# Substitutions in a minibinder against a Methanoregulaceae response regulator

The target is a two-component response regulator from Methanoregulaceae.

Target sequence: MSSARILIVEDDDVIASLLEWRVKKLGYEVCGKAANGPDALDLVQNEEPSLVLLDIGLPGTLDGIETARRIRKISKASVVFVTGYSQGEIIDRAKTTYPDGFILKPFGDDDLRVGIELALH

Starting binder sequence: MSEEERRERRREEREKRFEKIMMQLEFVMKALKEVLIEMMREEKKGSGEEEREDIRPLLKLLEKVMMKLVKLILQ

Co-folded model of the target and the binder:
């Protein structure tokens, strides 16, 4: 299995740990975890991930969307949002970053596997 | 702003907070179930007939999930 390097951006430690566990179970490498946008940008620069799993609900309401925009300017990494929001306004705004996918919380292993594989290929 | 407008704003804020807590609780309960299922799967592999993975990461994850559940209940 390819060793794609995944960055997790999630401010909740439990959710980030669960994501890391599932991503590693799928055979991918987790190259870092960030709890906020600025740390995520630093890790994108330093670790050069293949894919970023990014929570829309980062601190400062909707900061995840701006973080995605900034990632797009400095990297070719795929960006997949992980979100518990089903509200159209938030989803519509997220679409303006042209993400490589969305994964809704709560999610199962199949949702995560399919979302990552589609975004990487 | 009138007193009625202030009451309605506070009511709306409480409703949004409650909805967020309930959503977090649902996620944590599902995570607990998934972690427990994986721990049972590892135990079922037995003493060496299948390669048994290190369960220490699962135990640490379970601890985190339990602590978050407690925090949600107590808030």
């Amino acid at each position: 299995m390819s060793s794609a390097r995944i960055l997790i951006v999630e401010d909740d430690d439990v959710i980030a740990s669960l994501l890391e566990w599932r991503v590693k179970k799928l055979g991918y490498e987790v190259c870092g975890k960030a709890a906020n946008g600025p740390d995520a940008l630093d890790l994108v620069q330093n670790e050069e991930p293949s894919l970023v799993l990014l929570d829309i609900g980062l601190p400062g309401t909707l900061d995840g969307i701006e973080t995605a925009r900034r990632i797009r300017k400095i990297s070719k990494a795929s960006v997949v949002f992980v979100t518990g929001y089903s509200q159209g306004e938030i989803i519509d705004r997220a679409k303006t970053t042209y993400p490589d996918g969305f994964i809704l919380k709560p999610f199962g292993d199949d949702d995560l596997r399919v979302g990552i594989e589609l975004a990487l290929h | 702003m009138s007193e009625e407008e202030r009451r309605e704003r506070r009511r709306e804020e409480r409703e949004k907070r409650f909805e967020k807590i309930m959503m977090q609780l649902e996620f944590v309960m599902k995570a607990l179930k998934e972690v427990l299922i994986e721990m049972m799967r590892e135990e079922k592999k037995g003493s060496g007939e299948e390669e048994r993975e290190d369960i220490r990461p699962l135990l640490k994850l379970l601890e985190k999930v339990m602590m978050k559940l407690v925090k949600l209940i107590l808030q």

Nothing here was measured; every structure and outcome is a computed prediction.

(1) The first variant, K44W, puts tryptophan in place of a lysine on the binder's first helix that has no stable contact with the target. Honestly, it looks like a wash for predicted binding, and the starting design stays. The variant cannot be placed reliably on the target, so there is no evidence that the large ring finds a partner.

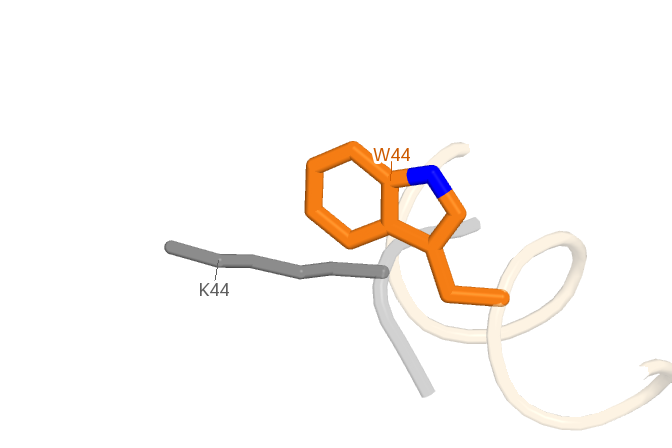
Close-up of K44W, with the old side chain in gray and the new in orange; target residues, blue when shown, are too distant to appear. Here and below, any dashes link polar atoms that lie close in one sampled model; a bond that most other predictions lack is treated as absent in the text.

(2) F27Y and K68I come together. Binder Phe27, on the first helix, rests against target Ile15, Leu18, Lys105, Pro106 and Phe107, while binder Lys68, on the second, forms a salt bridge with target Asp12 and touches Val14. Predicted binding deteriorates, and both substitutions are dropped. No dependable arrangement of the complex emerges. A hydroxyl in a mostly nonpolar patch could be costly, as could the loss of a charge pair, but this variant cannot separate the two.

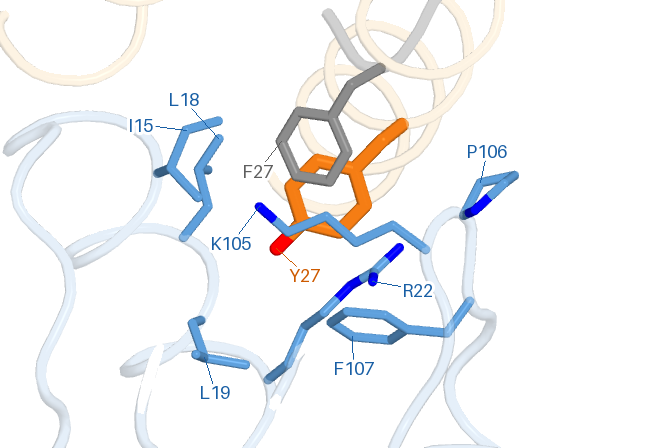
F27Y among target Ile15, Leu18, Leu19, Arg22, Lys105, Pro106 and Phe107.

(3) S2P changes a loop serine at the binder's amino terminus, which makes no lasting contact with the target. If you make this substitution, predicted binding stays put, so it is not kept. The proline does not engage the target either, which probably explains why it matters little, although binder Met23 picks up a contact with target Tyr85.

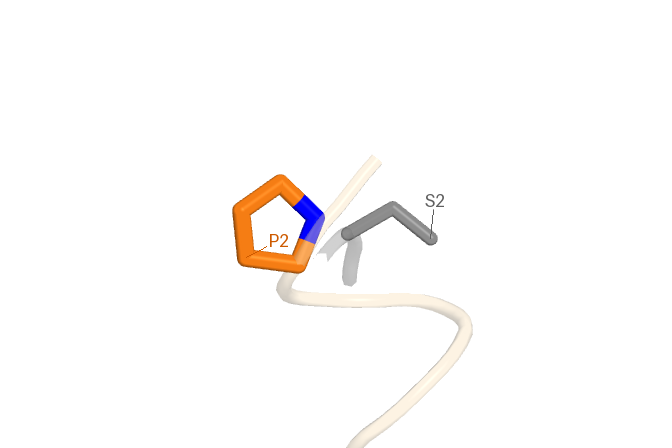
S2P, with the earlier binder overlaid on the variant's pose and no target residue near enough to draw.

(4) E38K reverses a charge on the first helix, where binder Glu38 lies against target Trp21 and forms a salt bridge with target Lys25. It is a large gain for predicted binding, and this variant becomes the best design so far. The new lysine has no consistent partner, but the binder shifts on the target. Binder Met23 moves from target Gly84 to Ile15, and binder Gln24 now touches and hydrogen-bonds to target Asp12. Binder Leu61 leaves target Trp21, and binder Arg41 is no longer near the like charge of target Lys25. The glutamate may have been holding the binder in a poorer position, however attractive its salt bridge looked.

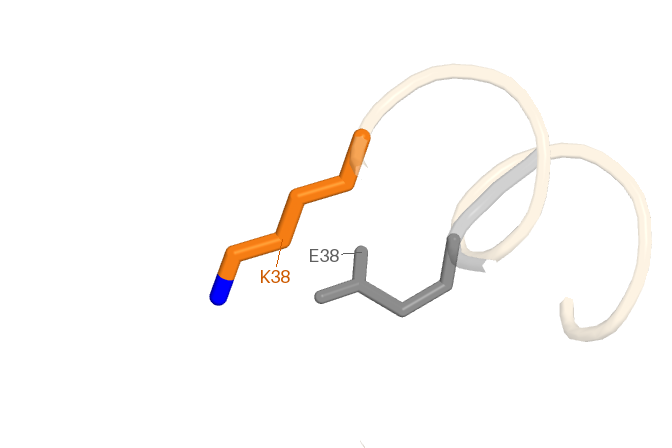
E38K, with the earlier binder overlaid on the variant's pose and no target residue near enough to draw.

(5) L58Y and K64Y put two tyrosines on the second helix. In the best design so far, binder Leu58 leans on target Trp21, and binder Lys64 pairs with target Asp13. The prediction marks the combination as strongly affinity-reducing, and it is discarded. The binder's placement becomes uncertain, so new contacts cannot be read. Crowding at the tryptophan and loss of the salt bridge are both plausible causes.

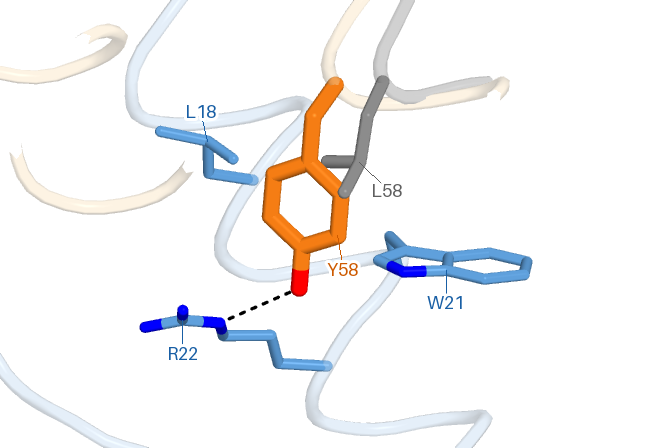
L58Y beside target Leu18, Trp21 and Arg22.

(6) L58M changes only the binder leucine that sits against target Trp21. Frankly, it looks like a big step backward in predicted binding, and the leucine stays. The modelled complex is again too uncertain to interpret. Methionine is nonpolar and similar in size, but unbranched and more flexible, so the site may need leucine's particular shape. That reading would also fit the variant with tyrosine here.

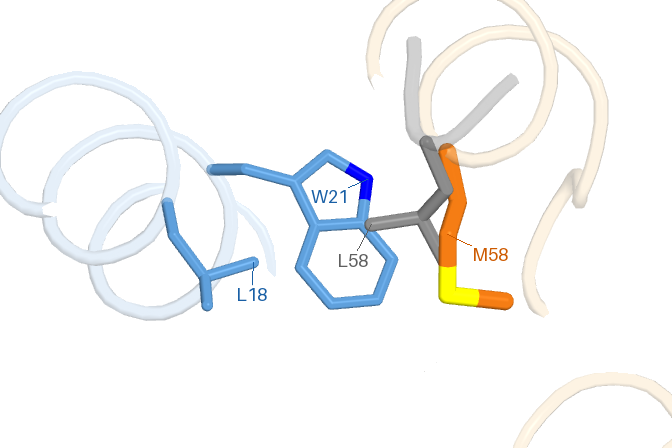
L58M, laid onto the earlier design's pose, with target Leu18 and Trp21.

(7) K68Y replaces the binder's second-helix lysine that, in the shifted pose, forms a salt bridge with target Asp13. Modelled binding deteriorates sharply, and the lysine is retained. The variant has no well-defined position on the target. Tyrosine cannot supply a positive charge to this acidic stretch, and neither could the isoleucine tried earlier alongside F27Y, which suggests that the charge matters here.

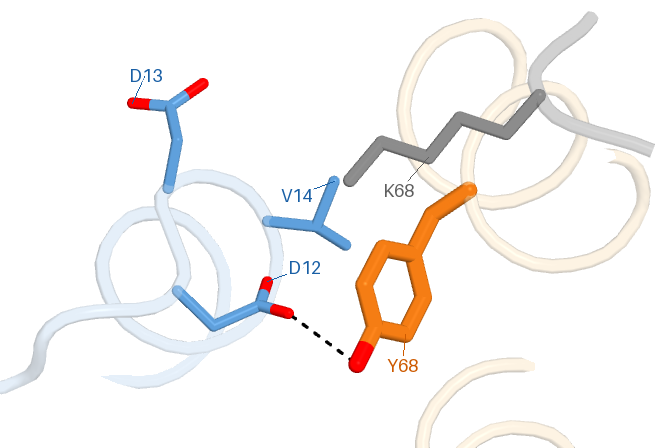
K68Y beside target Asp12, Asp13 and Val14.

(8) Q24K adds a positive charge to the first helix, where binder Gln24 hydrogen-bonds to target Asp12 and lies against both Asp12 and Val14. If you make this substitution, predicted binding goes down steeply, so it is rejected. The new lysine forms a salt bridge with target Asp12 and touches Asp12, Val14 and Ile15. Elsewhere, binder Lys64 gains a contact with target Val14, while binder Met23 loses target Ile15. These mostly reasonable contacts do not explain so large a loss.

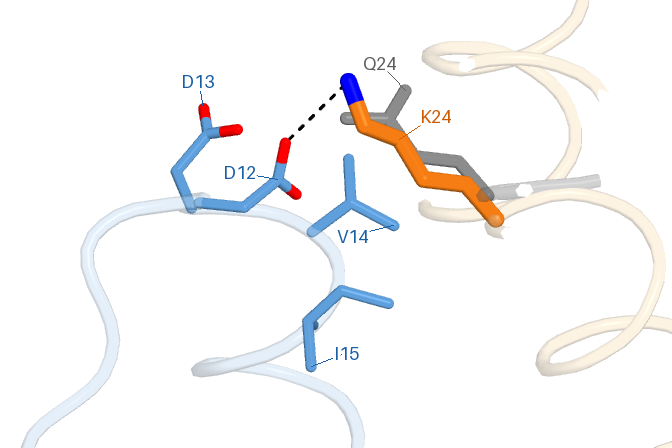
Q24K among target Asp12, Asp13, Val14 and Ile15.

(9) P57F replaces a proline within the binder's second helix that touches target Trp21. It is a gain for predicted binding and joins E38K in the best design so far. The phenylalanine reaches target Ser17 as well as Trp21. Around it, binder Ala31 now meets target Trp21, binder Asp54 hydrogen-bonds to that same ring, and binder Glu50 forms a salt bridge with target Lys25. The larger aromatic side chain probably covers this surface better. Removing proline, which cannot donate a backbone hydrogen bond, may also steady the helix.

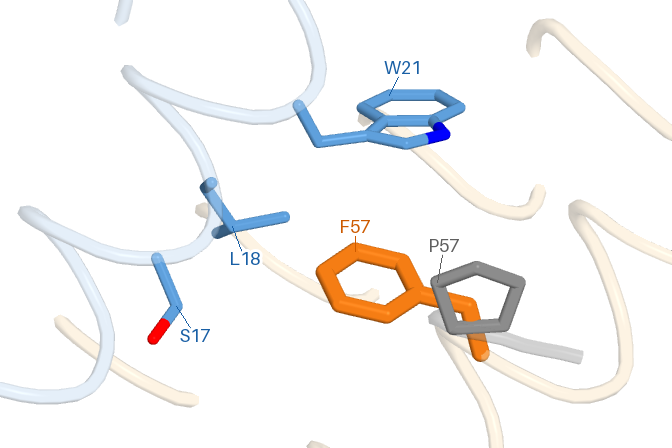
P57F beside target Ser17, Leu18 and Trp21.

(10) K20R exchanges one positive side chain for another on the first helix, where binder Lys20 has no persistent target contact. The prediction classes it as affinity-neutral, and it is not carried forward. Arginine finds no regular partner either, so with the charge preserved, the target presumably sees little difference.

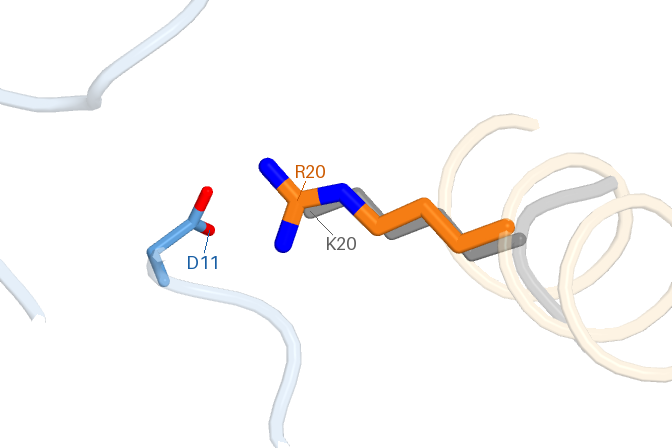
K20R near target Asp11.

(11) K71G removes a side chain late in the binder's second helix that does not engage the target. In truth, the variant looks no better or worse in predicted binding, and the lysine stays. Glycine makes no contact either. It often destabilizes helices, but seems to be tolerated here, near the chain's end and outside the interface.

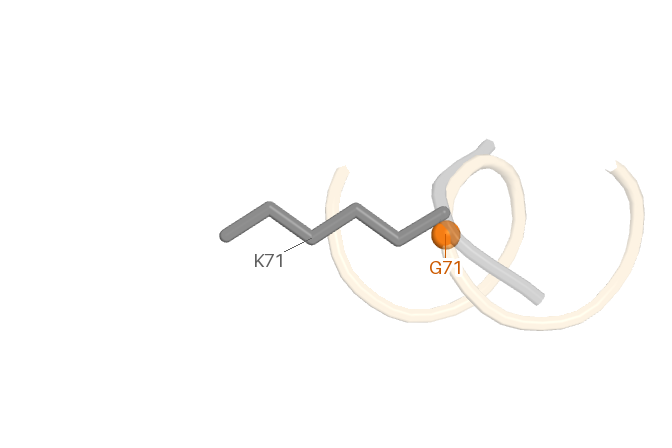
K71G, with no target residue near enough to draw.

(12) A31L and E34N alter neighboring turns of the first helix. Binder Ala31 touches target Trp21, while binder Glu34 forms a salt bridge with target Arg22 and lies near the like charge of target Asp109. Predicted binding deteriorates greatly, and neither substitution is kept. The leucine contacts target Leu18 instead of Trp21, and the asparagine holds on to nothing. Binder Phe27 also loses target Lys105, and binder Lys30 loses target Phe107. Extra bulk may push the helix out of place, or the lost salt bridge may be decisive; the pair leaves this open.

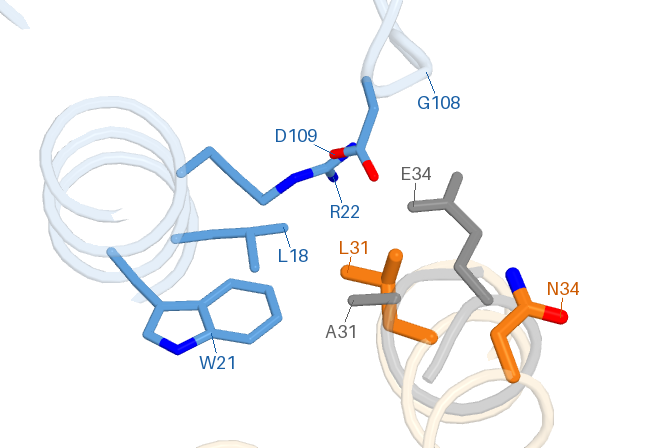
A31L and E34N with target Leu18, Trp21, Arg22, Gly108 and Asp109.

(13) E26K reverses the charge of a binder glutamate on the first helix that only grazes target Pro106. If you make this substitution, expected binding holds level, and the best design so far is unchanged. The lysine has no lasting contact, suggesting that this position is too peripheral for its charge to matter much.

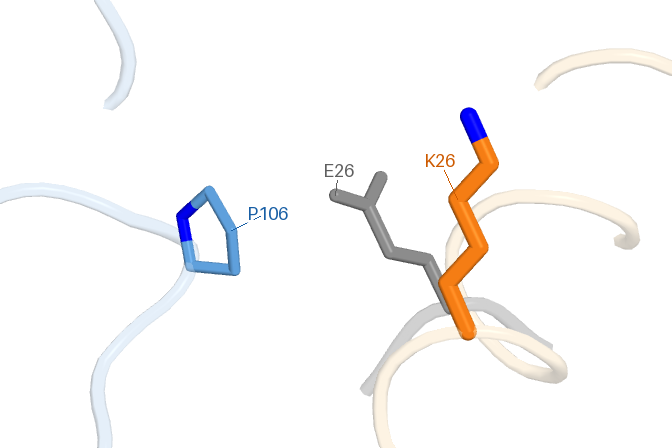
E26K near target Pro106.

(14) D54L puts a nonpolar side chain on the second helix, where binder Asp54 touches target Trp21, hydrogen-bonds to it and forms a salt bridge with target Lys25. It is a heavy loss for predicted binding and is set aside. No trustworthy binding geometry results. Leucine's side chain can neither accept a hydrogen bond from the tryptophan's ring NH nor pair with lysine, so those polar interactions probably matter more than added nonpolar surface.

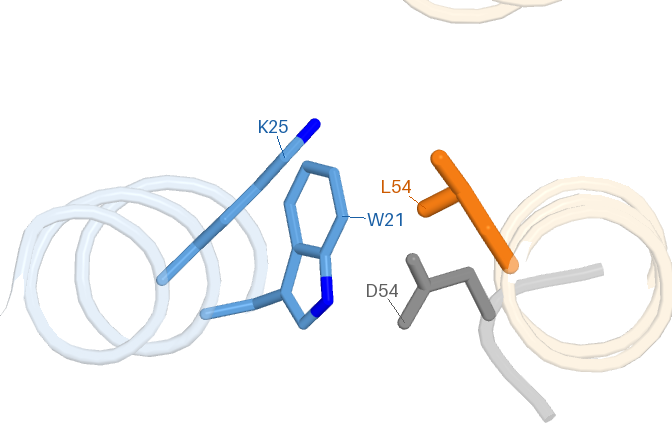
D54L beside target Trp21 and Lys25.

(15) K38N replaces the lysine introduced earlier on the binder's first helix, which still has no firm target contact. The computed verdict is affinity-neutral, and the lysine remains. Asparagine is equally unengaged. Since an uncharged residue serves about as well, the earlier gain likely came from removing glutamate rather than from adding a positive charge.

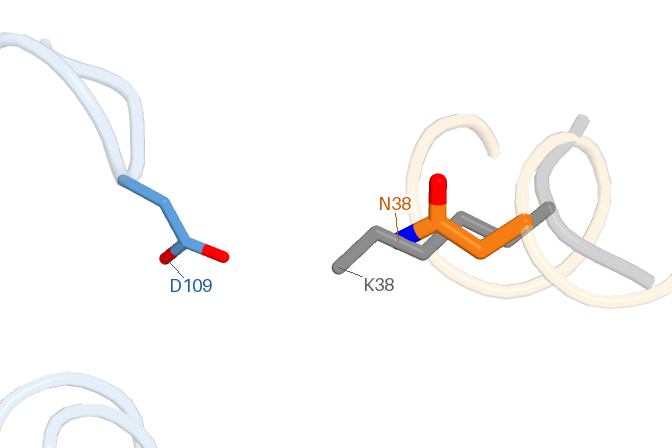
K38N near target Asp109.

(16) Q24E puts a negative charge on the first helix in place of binder Gln24, which hydrogen-bonds to target Asp12 and rests against Asp12 and Val14. Honestly, this looks like an improvement in predicted binding, and it enters the best design so far. The glutamate still touches both residues, but it lacks the hydrogen bond and sits near the negative charges of target Asp12 and Asp13. The contacts do not account for the gain. Simple charge matching would have misjudged both this variant and Q24K.

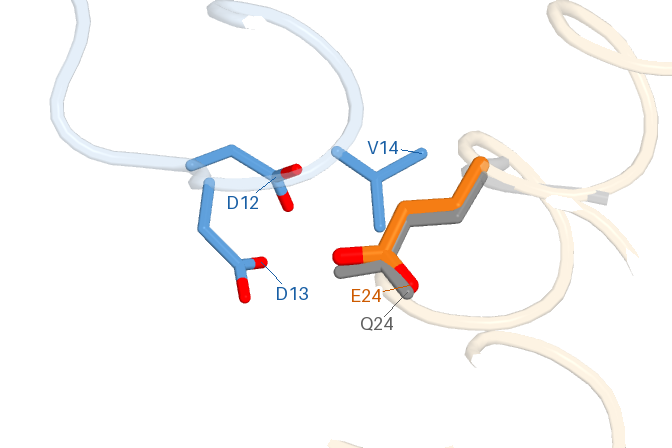
Q24E beside target Asp12, Asp13 and Val14.

(17) F27L and K30I place two branched, nonpolar residues on the first helix. Binder Phe27 contacts target Ile15, Leu18, Lys105, Pro106 and Phe107, and binder Lys30 touches target Phe107. Predicted binding improves, and both substitutions are kept. The leucine retains the phenylalanine's partners except target Lys105, and the isoleucine settles on target Pro106. Binder Met23 now reaches target Lys105 and Pro106, while binder Glu34 trades its closeness to the charge of target Asp109 for a hydrogen bond to that residue's backbone. Binder Lys20 stops touching target Asp12, and binder Asp54 sits less snugly against target Lys25 but keeps the salt bridge. The pair may let the helix fit the target's loop more closely, though neither substitution can be credited alone.

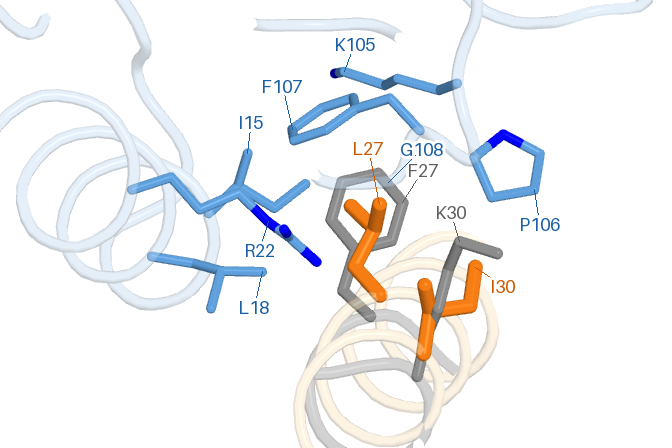
F27L and K30I with target Ile15, Leu18, Arg22, Lys105, Pro106, Phe107 and Gly108.

The best design overall carries Q24E, F27L, K30I, E38K and P57F. It is predicted to bind far better than the starting design, and its interface is modelled with confidence.

Final binder sequence: MSEEERRERRREEREKRFEKIMMELELVMIALKEVLIKMMREEKKGSGEEEREDIRFLLKLLEKVMMKLVKLILQ

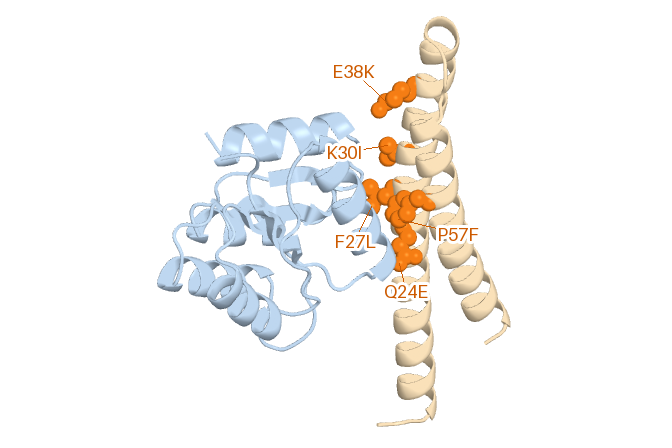
The whole final complex, with the target in pale blue, the binder in pale orange and the side chains that differ from the start as orange spheres.

The predictions favor a binder that covers the target's nonpolar surface with closely fitted side chains. Around target Trp21, that means binder Ala31, Val35, Phe57 and Leu58, with even methionine a poor replacement for the leucine. Binder Leu27 spans target Ile15, Leu18, Pro106 and Phe107, with binder Met23 and Ile30 joining it at the proline. Binder Leu61 and Val65 cover target Leu18 and Val14, respectively.

Around this core, the predictions favor specific polar partners: binder Asp54 for target Trp21 and Lys25, binder Glu34 for target Arg22, and binder Lys64 and Lys68 for target Asp13. The evidence is clearest at binder positions 54 and 68, which were each changed alone. Binder position 24 does best with glutamate among the residues tried, despite its acidic neighbors on the target.

The predictions argue against glutamate at binder position 38, lysine at 24, leucine at 54 and tyrosine at 68, and against the pairs F27Y with K68I, L58Y with K64Y, and A31L with E34N. They show little to gain from the substitutions tried at binder positions 2, 20, 26, 44 and 71, and favor a close fit around target Trp21 and Pro106 with the surrounding polar partners preserved.